# Side-chain swaps in a minibinder against SdhE

The target is the FAD assembly factor SdhE.

Target sequence: MIVETSEARLKRMRMRSWRRGTKEMDLILGPWADEMLASLDEATLTLYDALLEENDQDLYLWVSGALPCPEVYAELLTTIAHFARSRHLNVRA

Starting minibinder: MSAAESFLQYLYFTAQSLARYFEKARRRAIRAGLSGEARRRYERQLRREFVRKLLNAIRWYFENP

The predicted pose of the binder on its target:
């Protein structure tokens, strides 16, 4: 049985964060993944990996707060949303 | 681990992740009532998107060492 190495897992997860298929989701997840993935504990990394398999329409509505998210993702999505908001404020001219 | 083994690990698990993602999309459409020729057309579209994303994942690997 092949076991995924930590390096391969993080590369796959970074790719999956940056290549969602919409500019909005790429920019929400990609920079967060670049900053945070290497420092996450195993439980949080496993949870984010599950989040990456959710569809982009649901993810966008959850991150934006337009719809309540599954409880399991609530803390993680709050963190992602805060990071995205701080970047948006920092890049506005 | 060799460079070839590292790439093959990445490719194997990335392909599995993409396959699960697209299978969820397929099942969602079937639950919503997609059937017959419309379903077959959608399934072909999903296979094309799977291949496109997998090729993009290969490109991404070499562009992001």

All structures here are modelled, and every effect on binding comes from a computed interface score rather than a measurement.

## p.Gln9Phe and p.Tyr61Trp

Binder Gln9, in helix 1, hydrogen-bonds to the backbone of target Val3 and Thr5, while binder Tyr61, in helix 2, rests on target Lys11. With both swapped, the mutant ranks lower than the starting design. Phe9 lies against target Ile2 and Thr5, and Trp61 keeps the Lys11 contact. The lost hydrogen bonds are a plausible cost, though neither swap is tested alone.

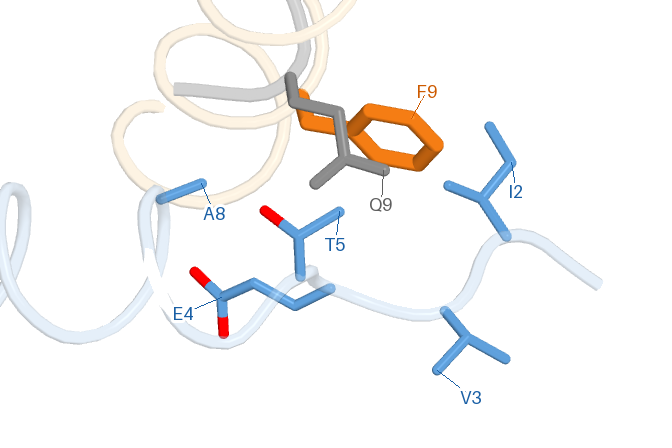
p.Gln9Phe beside target Ile2 to Thr5, with the old side chain gray, the new one orange and target residues blue. Here and below, any dashes link polar atoms that lie close in one sampled model; the discussion ignores those that don't recur across predictions.

## p.Gln9Phe and p.Phe13Asp

The same Gln9 swap now accompanies replacement of binder Phe13, which covers target Ile2, Val3 and Glu4. The pair is far inferior by the score, and no reliable pose emerges. Aspartate may both remove nonpolar cover and repel target Glu4.

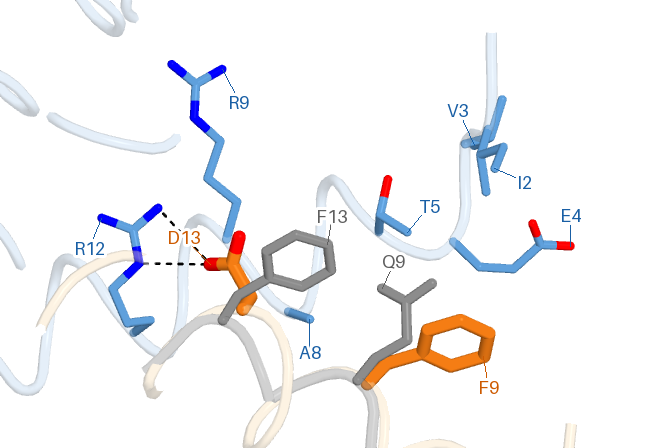
p.Gln9Phe and p.Phe13Asp with target Ile2 to Thr5, Ala8 and Arg12.

## p.Tyr10Arg and p.Arg20Met

Binder Tyr10 lies against target Lys11 and Arg12, and binder Arg20 forms a salt bridge with target Glu53. This mutant ranks far lower and cannot be placed with confidence. Either swap could be responsible: one brings positive charge to a basic patch, and the other removes a charge pair.

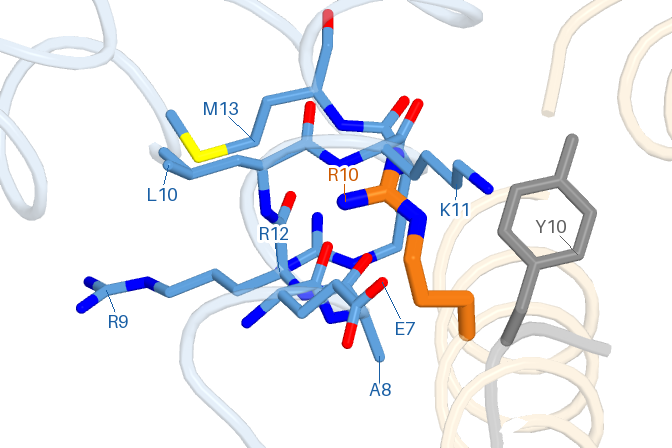
p.Tyr10Arg, laid onto the earlier design's pose, near target Lys11 and Arg12.

## p.Gln9Glu and p.Phe13His

Binder Gln9 and Phe13 both hold the target's N-terminal loop. Swapping them for glutamate and histidine is inferior by the score. Glu9 hydrogen-bonds to target Thr5, and His13 to the backbone of target Ile2 and Glu4. These bonds may not repay the loss of the phenyl ring or the cost of an acid beside target Glu4.

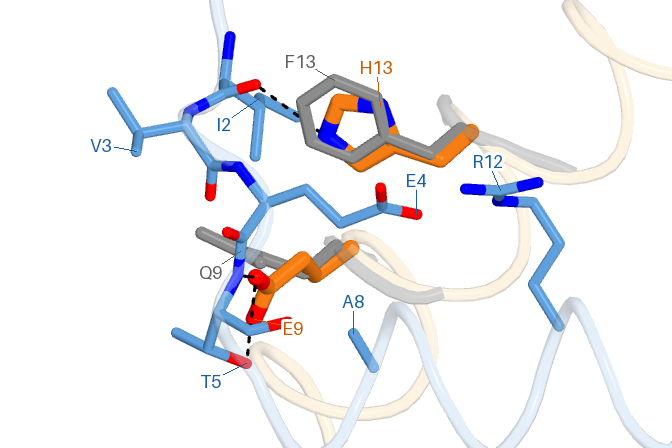
p.Gln9Glu and p.Phe13His along target Ile2 to Thr5.

## p.Leu18Ile

Binder Leu18, in helix 1, touches target Arg16. With its isomer isoleucine, the mutant ranks higher and replaces the starting design as the incumbent. Ile18 keeps that contact, while binder Ser17 gains a hydrogen bond to target Arg16, and binder Tyr12 and Tyr21 reach target Ile2 and Asn55, respectively. Branching nearer the backbone may subtly reseat the helix.

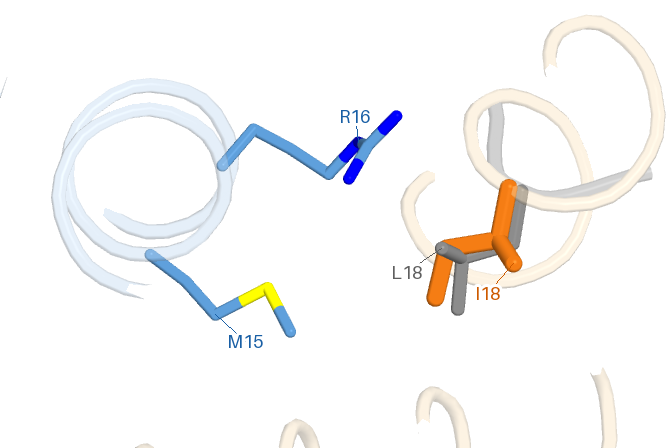
p.Leu18Ile next to target Met15 and Arg16.

## p.Ser17Leu and p.Asn64Gln

Binder Ser17 supplies that hydrogen bond to target Arg16, while binder Asn64, in the terminal loop, only grazes target Lys11 and Arg14. The mutant ranks far below the incumbent, with no dependable pose. Leucine cannot replace serine's hydroxyl and may crowd the site, but Gln64 could also contribute.

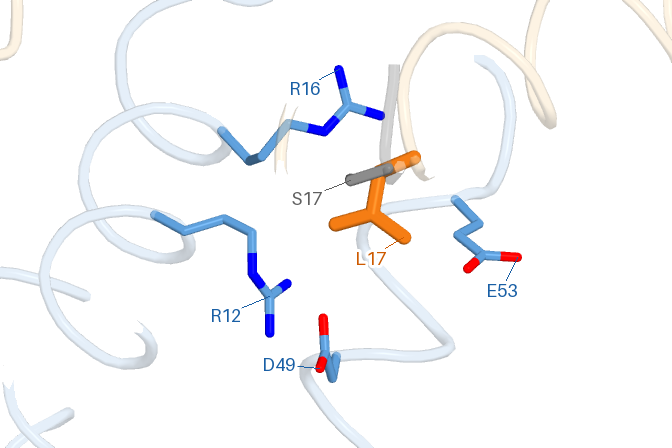
p.Ser17Leu among target Arg12, Arg16, Asp49 and Glu53.

## p.Tyr10Trp and p.Arg39Gln

Binder Tyr10 contacts target Lys11 and Arg12, whereas binder Arg39, in helix 2, has no lasting contact. The pair is superior by the score, and both swaps join Ile18 in the incumbent. Trp10 keeps tyrosine's partners and adds target Met15, while Gln39 stays off the interface. The larger ring is the likelier cause, although reduced positive charge could also help against this basic surface.

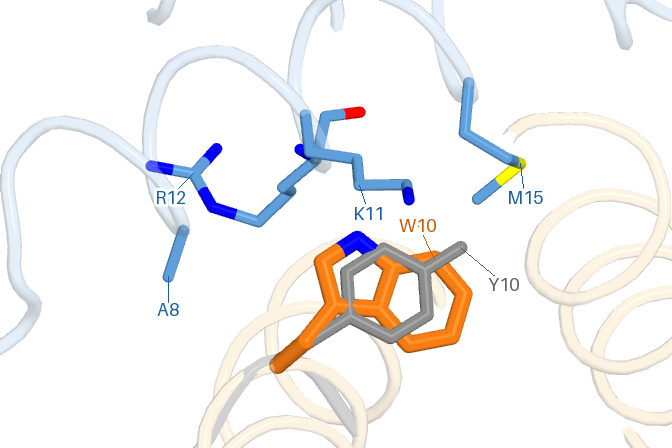
p.Tyr10Trp with target Ala8, Lys11, Arg12 and Met15.

## p.Thr14Gln

Binder Thr14 sits in helix 1 against target Arg12. Glutamine here ranks lower. It hydrogen-bonds to the backbone of target Arg12 and reaches Arg16, but binder Asn56 loses touch with target Arg19. The longer side chain may gain local contacts at the expense of helix 2's fit.

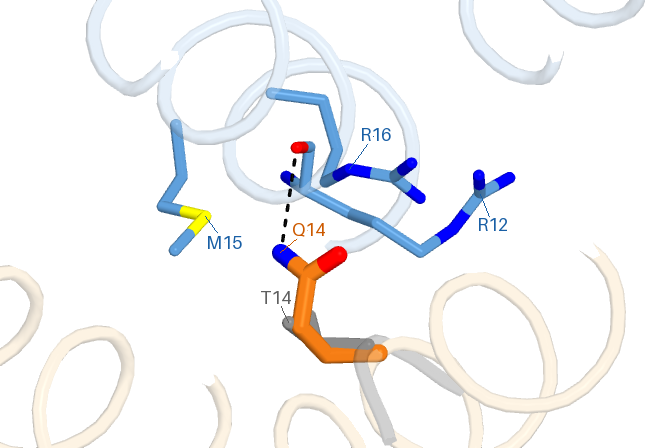
p.Thr14Gln beside target Arg12, Met15 and Arg16.

## p.Trp10Asn

Binder Trp10 spans target Lys11, Arg12 and Met15. By the score, asparagine is far inferior. It only brushes target Ala8 and Lys11, and binder Gln9 loses its hydrogen bonds to target Val3 and Thr5. Asparagine is probably too short to engage this surface.

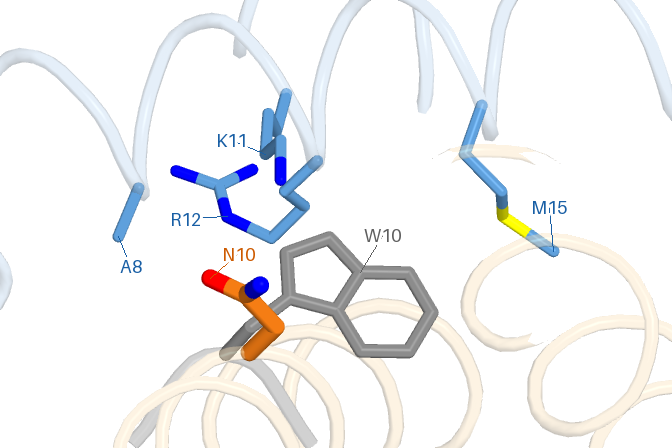
p.Trp10Asn facing target Ala8, Lys11, Arg12 and Met15.

## p.Ile18Pro and p.Tyr61Phe

Binder Ile18 meets target Arg16, and binder Tyr61 meets target Lys11. The double swap ranks far lower and leaves the pose uncertain. Proline is the main suspect because it lacks the backbone NH that a helix needs, though the loss of tyrosine's hydroxyl is not tested separately.

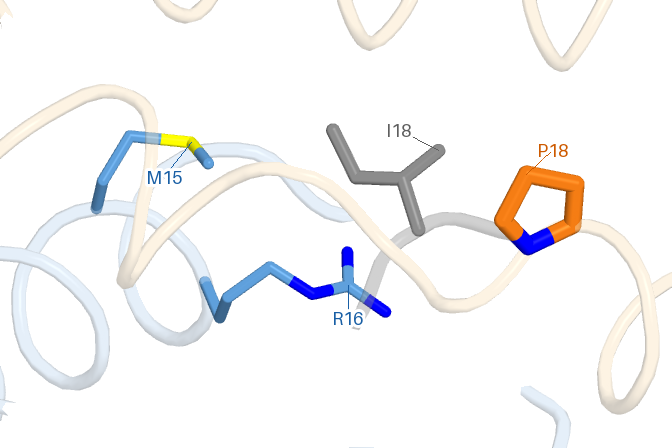
p.Ile18Pro, laid onto the earlier design's pose, by target Met15 and Arg16.

## p.Trp10Gln

Glutamine replaces the binder's Trp10 ring over target Lys11, Arg12 and Met15. The mutant ranks about level with the incumbent, which keeps Trp10. Gln10 hydrogen-bonds to the backbone of target Ala8, and binder Tyr61 picks up target Met15, perhaps compensating for the ring. Binder Gln9 loses the same hydrogen bonds as with Asn10, so that loss alone cannot explain asparagine's result.

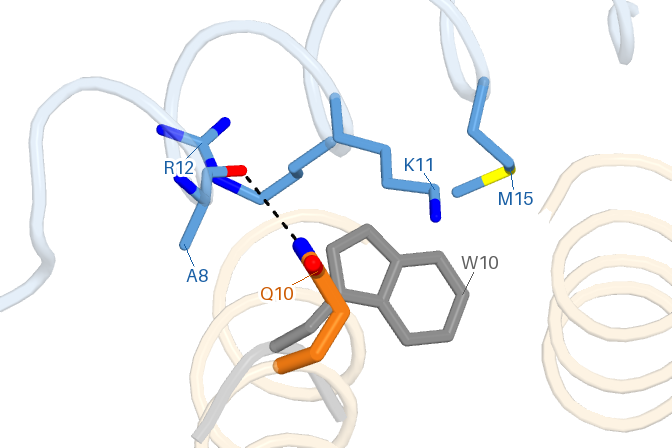
p.Trp10Gln near target Ala8, Lys11, Arg12 and Met15.

## p.Trp10Tyr and p.Arg28Leu

Binder Trp10, which reaches target Met15, reverts to tyrosine, and leucine replaces binder Arg28, the helix 1 salt-bridge partner of target Asp58. The result is inferior by the score. Tyr10 misses Met15, and Leu28 merely skims target Asn55. This fits a preference for the larger ring, but the lost salt bridge may matter too.

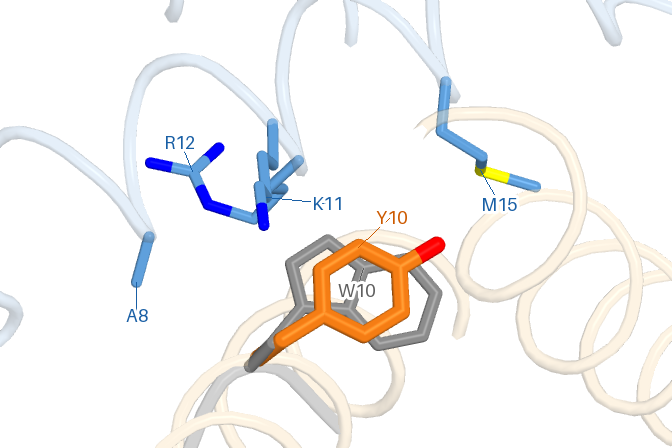
p.Trp10Tyr against target Ala8, Lys11, Arg12 and Met15.

## p.Phe13Leu

Binder Phe13, lying across target Ile2, Val3 and Glu4, is now swapped alone. Leucine ranks far lower. It keeps Ile2 and Glu4 but loses Val3, and binder Gln9 no longer hydrogen-bonds to target Thr5. Hydrophobicity alone seems insufficient, and the broad ring may position the loop for its other contacts.

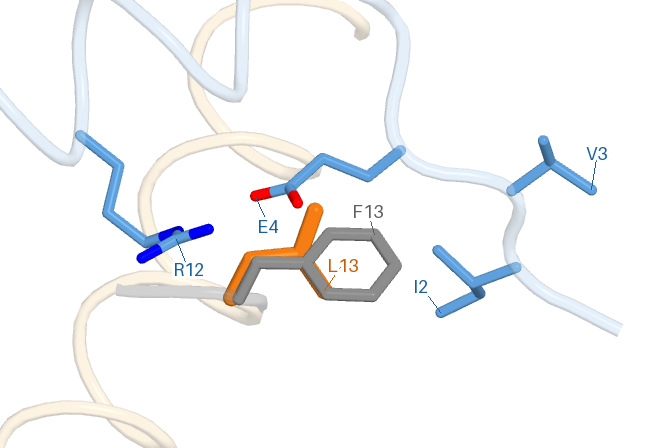
p.Phe13Leu with target Ile2, Val3, Glu4 and Arg12.

## p.Arg20Tyr and p.Tyr61Gln

Binder Arg20 pairs with target Glu53, and binder Tyr61 leans on target Lys11. Swapping both is far inferior by the score and yields no trustworthy pose. Both mutants lacking Arg20 fare badly, suggesting that its salt bridge matters, but each carries a second swap.

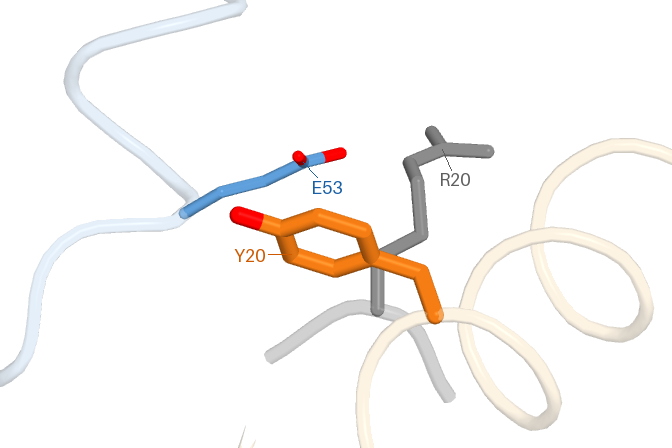
p.Arg20Tyr, laid onto the earlier design's pose, opposite target Glu53.

## p.Arg28Lys

Binder Arg28 bridges to target Asp58, and lysine preserves its charge. The ranking is essentially unchanged, so Arg28 stays. Lys28 makes only glancing contact with target Asn55 and Asp58, suggesting that this bridge is dispensable, at least while the positive charge remains.

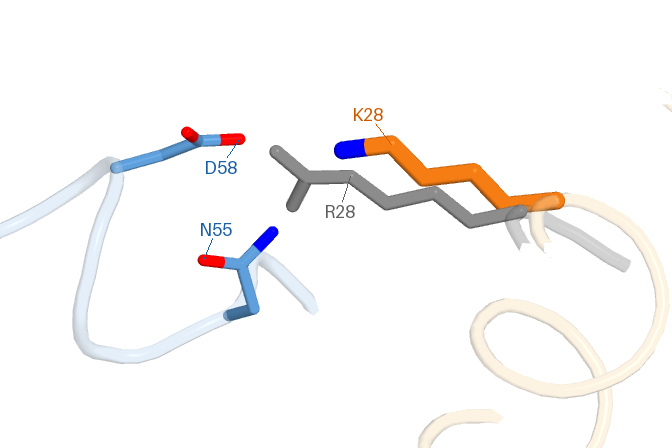
p.Arg28Lys near target Asn55 and Asp58.

## p.Gln9Asn and p.Lys53His

Binder Gln9 hydrogen-bonds to the backbone of target Val3 and Thr5 and to the Thr5 side chain. Binder Lys53, in helix 2, bonds to the backbone of target Arg19 but sits near the like charge of target Arg16. This mutant ranks higher and becomes the incumbent.

Asn9 keeps the backbone bonds, while His53 scarcely reaches target Arg19 and Arg20. Binder Met1 and Trp10 gain contacts with target Thr5 and Ala8, respectively. A shorter amide may draw the loop closer, and mostly neutral histidine may ease repulsion, but their contributions cannot be separated.

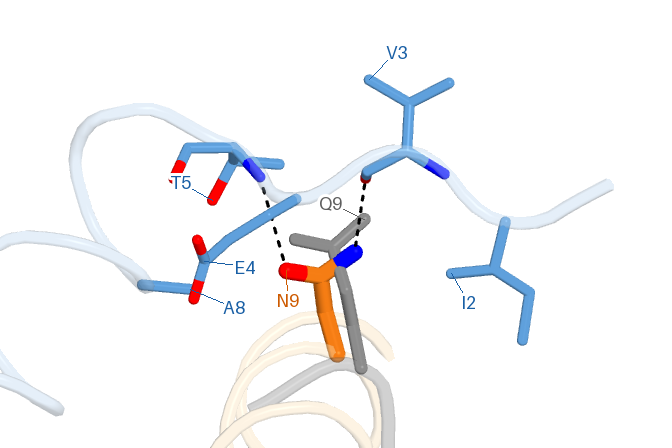
p.Gln9Asn beside target Ile2 to Thr5 and Ala8.

## The design with p.Gln9Asn, p.Tyr10Trp, p.Leu18Ile, p.Arg39Gln and p.Lys53His

The best design overall ranks far higher than the start, and its interface is predicted with confidence.

Final sequence: MSAAESFLNWLYFTAQSIARYFEKARRRAIRAGLSGEAQRRYERQLRREFVRHLLNAIRWYFENP

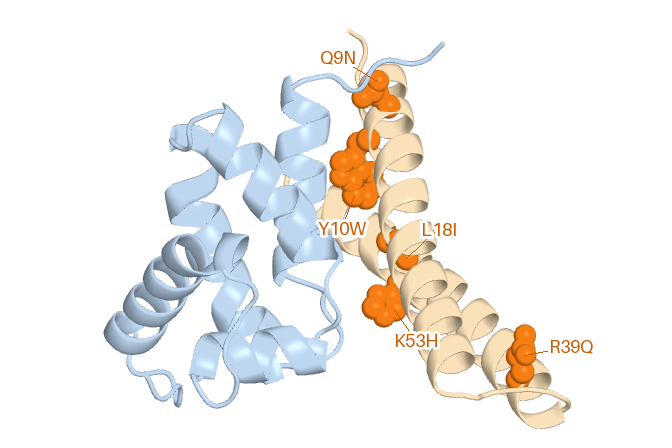
The final complex, with the target pale blue, the binder pale orange and side chains that differ from the start as orange spheres.

## What SdhE wants from a binder

At the target's N-terminal loop, the predictions favor phenylalanine at binder position 13 and a neutral amide at 9 that bonds to the backbone. Along the target's basic helix, they favor tryptophan at binder position 10, although glutamine does about as well through different contacts. Compact Thr14 and branched Ile18 suit target Arg12 and Arg16, with binder Ser17 adding a hydrogen bond.

Binder Arg20 appears worth keeping opposite target Glu53, whereas binder position 28 accepts lysine as well as arginine. In helix 2, binder Ala57, Trp60 and Tyr61 cover the target patch around Lys11, Met15 and Trp18, though none is tested alone.

The predictions disfavor binder Asn10, Leu13 and Gln14. Less directly, the paired swaps argue against proline within helix 1, bulk at 17, acids near target Glu4 and positive charge facing the target's basic helix. Extra hydrogen bonds do not by themselves bring stronger predicted binding.